# Side-chain changes in a minibinder for an MmcQ/YjbR family protein

Target sequence: MDIEKFRLFCLSLPDTDEGMPFQGFFLNSRSILVFYVHSKMFCLLDIDNFESCTIKCHTDKIEELKDKYLAVANPFNLSKKHWISVGFDKDLSDEKILKLVEDSYELVKKNPKKN

Starting binder sequence: GPRSKVSVKDVREVVLEYLRENRKEVVSEEEAERITDELLRKFGYEDREAAEDVVYLYLAYNGYLKR

The target is an MmcQ/YjbR family DNA-binding protein from Bacteroidota. The site comprises a loop bearing Phe22, Phe25 and Phe26, a second loop around Phe76 to Ser79, and strand residues including Met41, Leu44, Lys56 and Trp83. The 67-residue binder lays helix 3 across this surface, with helix 1 beside target Phe25.

All structures and outcomes here are computed, with a model's score standing in for a binding experiment. Each step mutates the template, meaning the best design so far, and is compared with it.

## Helix 3 and its neighbors

Step 1 changes binder tyrosine 56 to phenylalanine, and predicted binding is about the same. Either ring rests against target Leu78 and Ser79, which suggests that the hydroxyl adds little. The starting design remains the template.

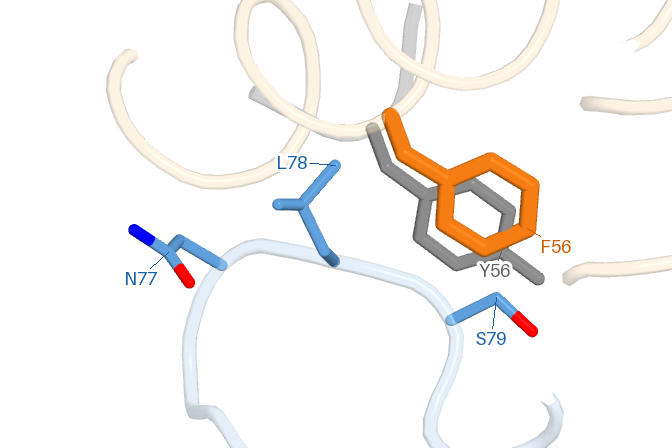
Tyrosine 56 to phenylalanine near target Asn77, Leu78 and Ser79, with the old side chain gray, the new one orange and target residues blue. Only one of the repeated predictions is pictured each time, with dashes for its possible hydrogen bonds; the description keeps to bonds found in a majority of the models.

Step 2 combines lysine 9 to glycine with glutamate 49 to tyrosine, leaving predicted affinity essentially unchanged. Binder position 9 gives up most of its contact with target Phe25. Position 49 trades a salt bridge to target Lys56 for contact with Lys113, Lys114 and Asn115. The effects may be small or may cancel, and neither mutation is kept.

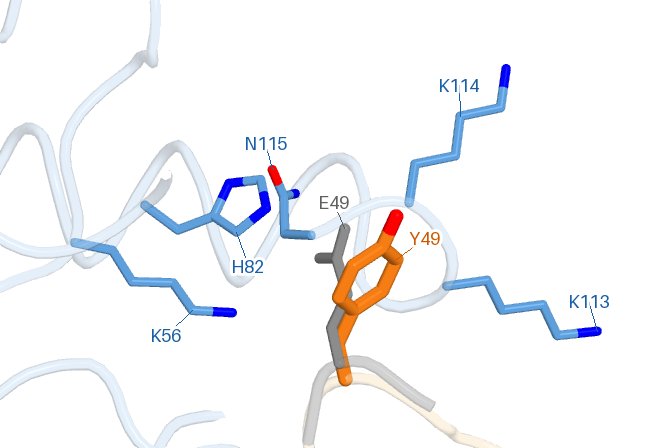
Glutamate 49 to tyrosine, with target Lys56, His82 and Lys113 to Asn115.

Step 3, lysine 9 to isoleucine with glutamate 49 to serine, is level with the template by the score. Binder Ile9 still meets target Phe25, and Ser49 replaces the salt bridge to target Lys56 with a hydrogen bond. A charge pair seems dispensable here, and the template stands.

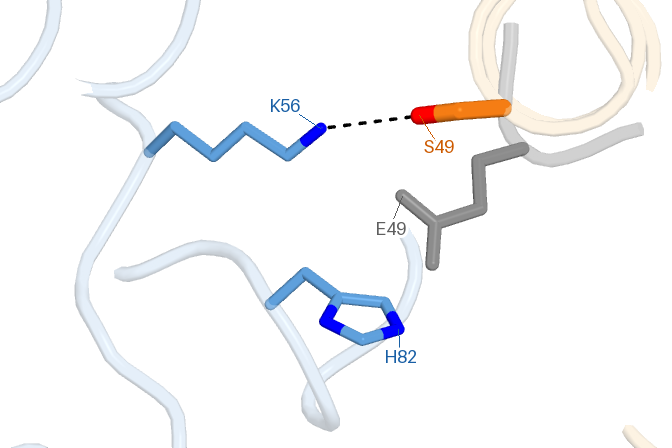
Glutamate 49 to serine beside target Lys56 and His82.

Step 4 mutates valine 54 to leucine and gives a better predicted binder. Both helix 3 side chains touch target Phe22, but the longer leucine may fit the ring more closely. Elsewhere, binder Glu29 reaches target Lys80, while binder Lys5 loses its salt bridge to target Asp17 and its contacts with Tyr36 and Ser39, so the gain need not be purely local. Leu54 enters the template.

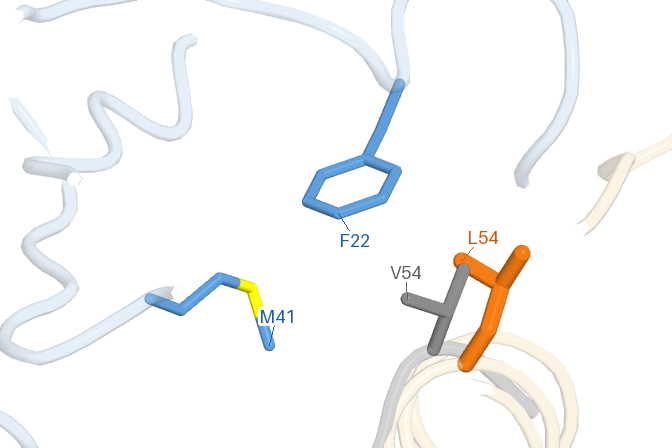
Valine 54 to leucine, with target Phe22 and Met41.

## Around target Ser79 and the phenylalanine loop

In step 5, glutamate 52 to serine makes no clear difference to predicted binding. The binder glutamate only grazes target Ser79, and serine has no lasting partner. Binder Glu29 gains hydrogen bonds to target Ser79 and the Lys80 backbone, while binder Asn62 loses its packing against target Leu27. The mutation is dropped.

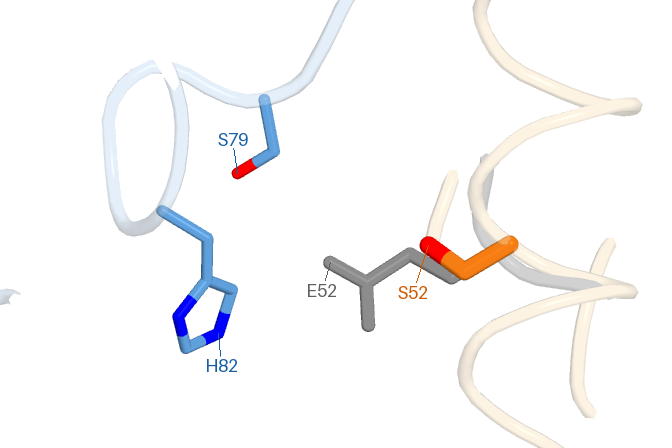
Glutamate 52 to serine near target Ser79 and His82.

Step 6 shortens glutamate 29 to aspartate, and predicted affinity is higher. This helix 2 residue keeps its negative charge, but its contact with target Lys80 becomes marginal. The contacts do not explain the gain. Asp29 is carried forward.

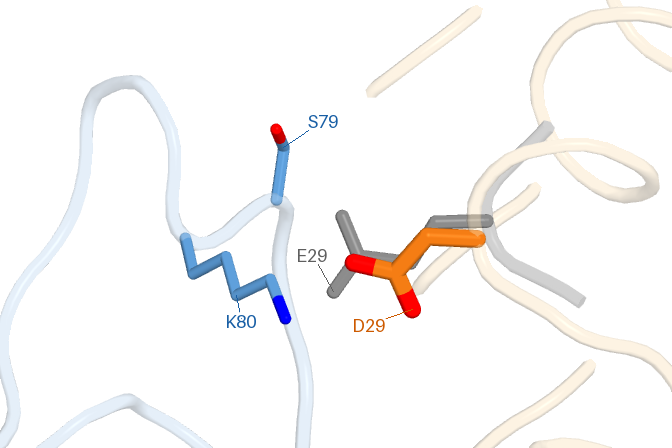
Glutamate 29 to aspartate, with target Ser79 and Lys80.

Step 7 pairs valine 8 to methionine with tyrosine 56 to phenylalanine and is predicted to stabilize the complex. In the template, binder Val8 reaches only target Phe25, whereas the long, flexible methionine lies against Phe22, Phe25 and Phe26. Binder Phe56 stays against target Leu78 and Ser79. Binder Asp53 also gains packing with target Trp83, and binder Asn62 a hydrogen bond to the target Phe25 backbone.

Because Phe56 alone is neutral in step 1, Met8 is the likelier cause, although it is not tested by itself. Both mutations join the template.

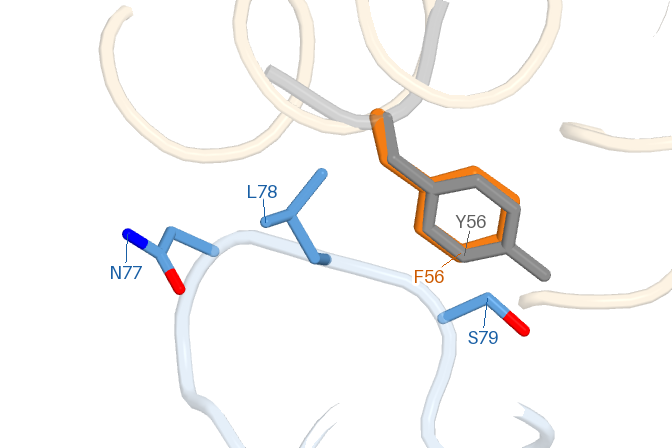
Tyrosine 56 to phenylalanine alongside target Asn77, Leu78 and Ser79.

## Helices 2 and 1

Step 8 converts glutamate 38 to methionine with no appreciable shift in predicted affinity. Neither side chain at this helix 2 position makes sustained contact with the target, so the added nonpolar surface presumably finds no partner. The template keeps Glu38.

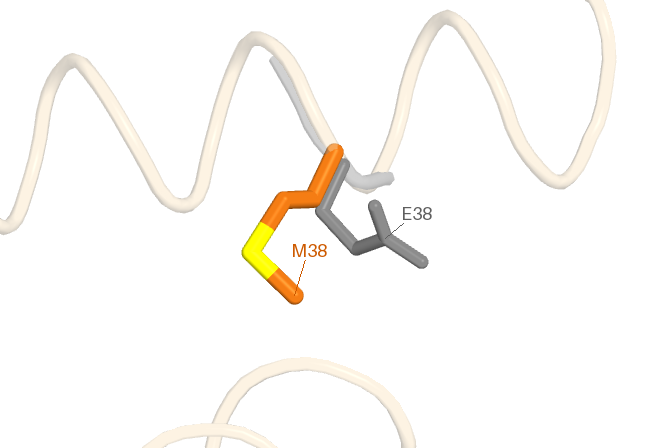
Glutamate 38 to methionine, with no target residue near enough to show.

Arginine 41 to glutamate, in step 9, yields an equivalent predicted binder. The charge is reversed, but this helix 2 position is clear of the target before and after. Binder Arg41 stays.

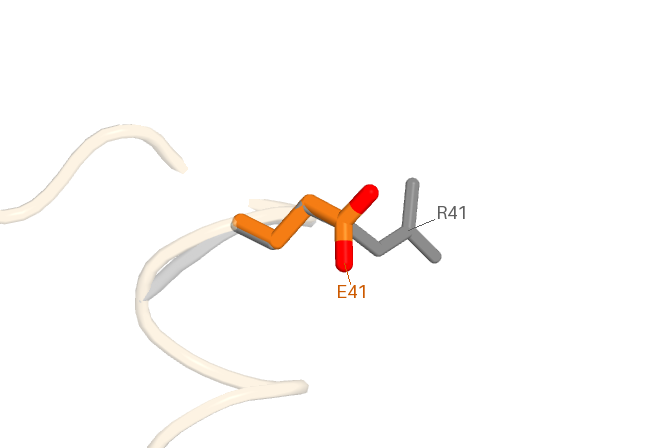
Arginine 41 to glutamate, with no target residue within drawing range.

Step 10 changes lysine 9 to tyrosine, and predicted binding holds steady. The template's lysine now only brushes target Phe25, while tyrosine makes fuller contact. More contact from this helix 1 position seems to bring no benefit, and the mutation is not adopted.

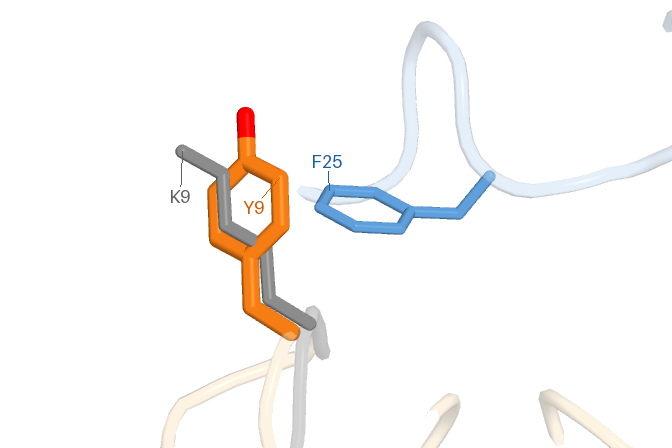
Lysine 9 to tyrosine next to target Phe25.

## Facing target Met41, Leu44 and Leu78

Step 11 introduces methionine 8 to histidine and leucine 57 to serine, and predicted binding is far weaker. Binder Leu57 sits among target Phe22, Met41, Leu44, Asn77 and Leu78. The small, polar serine touches target Phe22 and Phe26 and hydrogen-bonds to Asn77, but no longer reaches Met41, Leu44 or Leu78. Binder His8 keeps target Phe25 and bonds to the Pro21 backbone, giving up Phe22 and Phe26.

Hydrogen bonds from binder Asp53 to target Trp83 and from binder Tyr61 to target Asn77 also disappear. The new polar contacts probably cannot repay the lost hydrophobic burial, though the loss cannot be assigned to either mutation. Both are discarded.

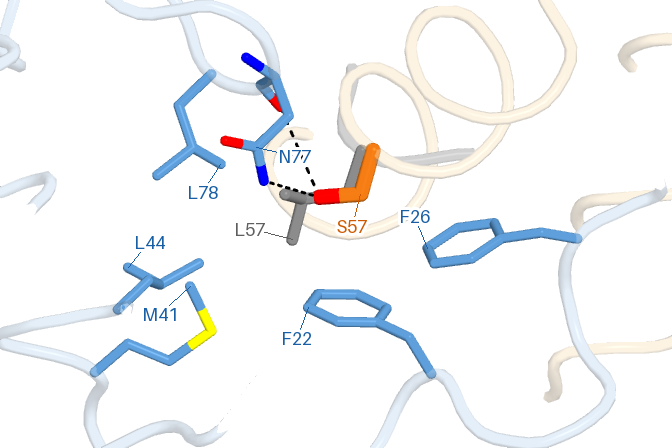
Leucine 57 to serine among target Phe22, Phe26, Met41, Leu44, Asn77 and Leu78.

Step 12, aspartate 53 to tyrosine, is predicted to destabilize the complex severely. Binder Asp53 fits against target Met41, Leu78 and Trp83 and hydrogen-bonds to the tryptophan. Tyrosine instead contacts target Phe22, Leu44, Asn77 and Leu78, and the binder shifts on the target.

Salt bridges from binder Glu33 and Glu49 to target Lys81 and Lys56 break, and binder Met8 leaves target Phe22. New contacts, including a salt bridge from binder Asp29 to target Lys80, do not compensate. The ring is probably too bulky for the aspartate's niche, and the template retains Asp53.

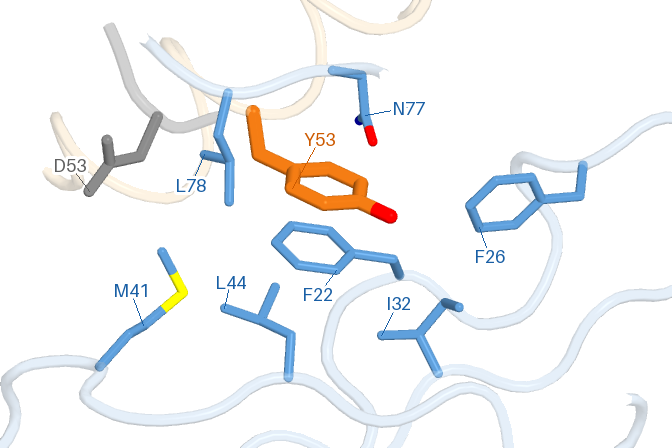
Aspartate 53 to tyrosine, with target residues including Phe22, Met41, Leu44, Asn77 and Leu78.

## Beside target Phe25 and Lys40

In step 13, lysine 9 to arginine ties with the template by the score and is not kept. Both positively charged side chains merely skim target Phe25, consistent with the tolerance of binder position 9 in earlier steps.

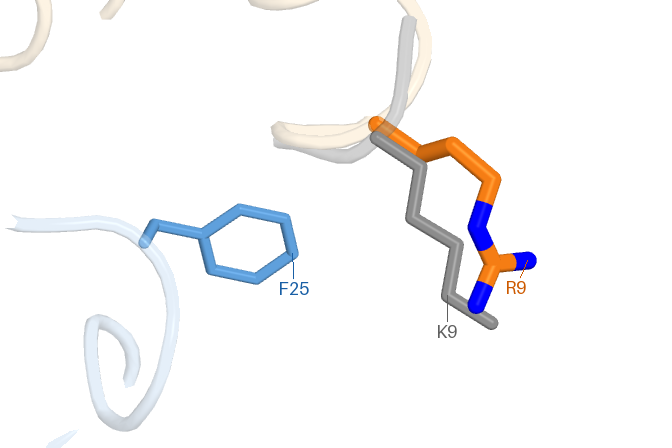
Lysine 9 to arginine near target Phe25.

Step 14 mutates aspartate 47 to valine, and predicted affinity is much as before. This binder loop residue loses its salt bridge to target Lys40 and makes only glancing contact with Asn115. The bridge may be worth little, as is common where water competes for the charges. The template is unchanged.

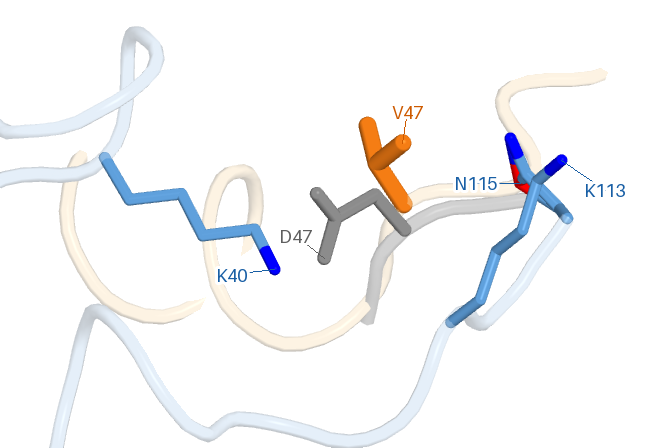
Aspartate 47 to valine, with target Lys40, Lys113 and Asn115.

## The middle and C-terminal part of helix 3

Step 15 joins aspartate 53 to leucine with asparagine 62 to isoleucine, producing a much poorer predicted binder. Binder Leu53 still touches target Met41, Leu78 and Trp83 but cannot hydrogen-bond to the indole. Binder Asn62 bonds to the backbone of target Phe25 and Leu27 and contacts Phe26, whereas isoleucine disengages. Binder Arg67 also loses its bond to the target Phe76 backbone and approaches the like-charged Lys80.

The missing hydrogen bonds plausibly explain the result, but each mutation's share is unknown. Neither is retained.

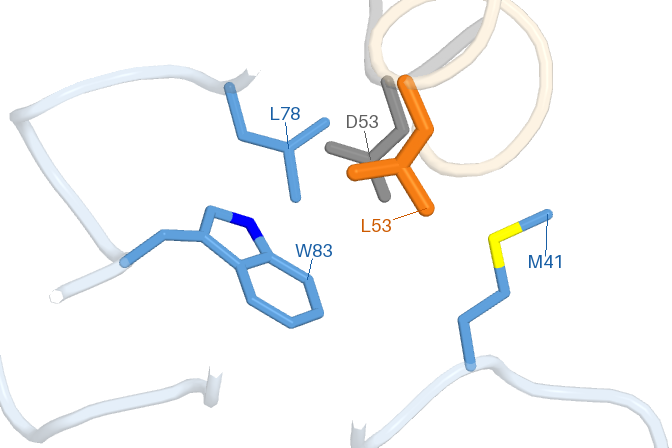
Aspartate 53 to leucine against target Met41, Leu78 and Trp83.

Step 16, phenylalanine 56 to asparagine with tyrosine 61 to arginine, is greatly inferior by the score. Binder Asn56 loses the ring's contacts with target Leu78 and Ser79 and scarcely reaches Asn77. Binder Tyr61 spans target Phe26, Arg30, Ile32, Phe76 and Asn77, with a hydrogen bond to Asn77 and a backbone bond to Leu27. Arginine keeps only Phe26 and Phe76.

Binder Asp53 and Leu57 also leave target Met41, and the salt bridge from binder Glu33 to target Lys81 breaks, while binder Lys5 and Leu54 gain contacts. Lost aromatic packing is a likely cause, although neither mutation is isolated. Both are rejected.

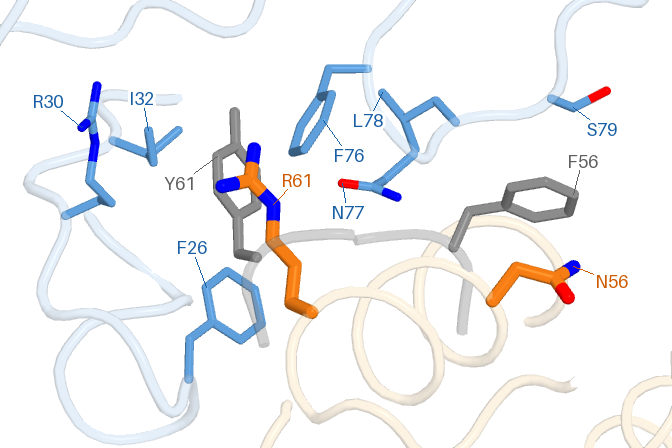
Tyrosine 61 to arginine and phenylalanine 56 to asparagine, with target Phe26, Arg30, Ile32 and Phe76 to Ser79.

## The whole interface

The best design is the template from step 7, carrying Met8, Asp29, Leu54 and Phe56. Its predicted binding is far stronger than that of the starting design, and its interface is modelled with confidence.

Final binder sequence: GPRSKVSMKDVREVVLEYLRENRKEVVSDEEAERITDELLRKFGYEDREAAEDLVFLYLAYNGYLKR

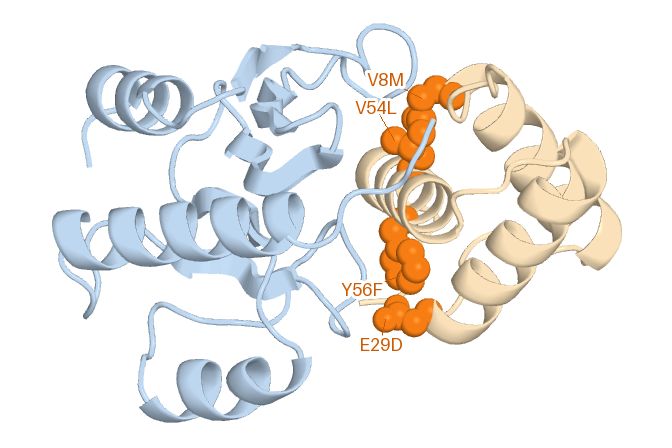
The final complex, with the target pale blue, the binder pale orange and side chains that differ from the start as orange spheres.

The predictions favor a hydrophobic center on the binder: leucine at 54 against target Phe22, leucine at 57 reaching target Met41, Leu44 and Leu78, and probably methionine at 8 among the loop phenylalanines. They also favor aromatic side chains along the target's Phe76 to Ser79 loop, with tyrosine at 61 and either phenylalanine or tyrosine at 56. Compact polar residues suit binder positions 53 and 62, where aspartate bonds to target Trp83 and asparagine to the target backbone. The evidence for positions 8, 57, 61 and 62, and for needing a ring at 56, comes from paired mutations. Aspartate is preferred to glutamate at 29 for reasons that remain unclear.

Binder positions 9, 38, 41, 47, 49 and 52 tolerate the mutations tried without predicted gain. The models argue against a bulky ring at 53, against making the hydrophobic and aromatic positions polar or charged, and against replacing the hydrogen-bonding residues at 53 and 62 together with nonpolar ones.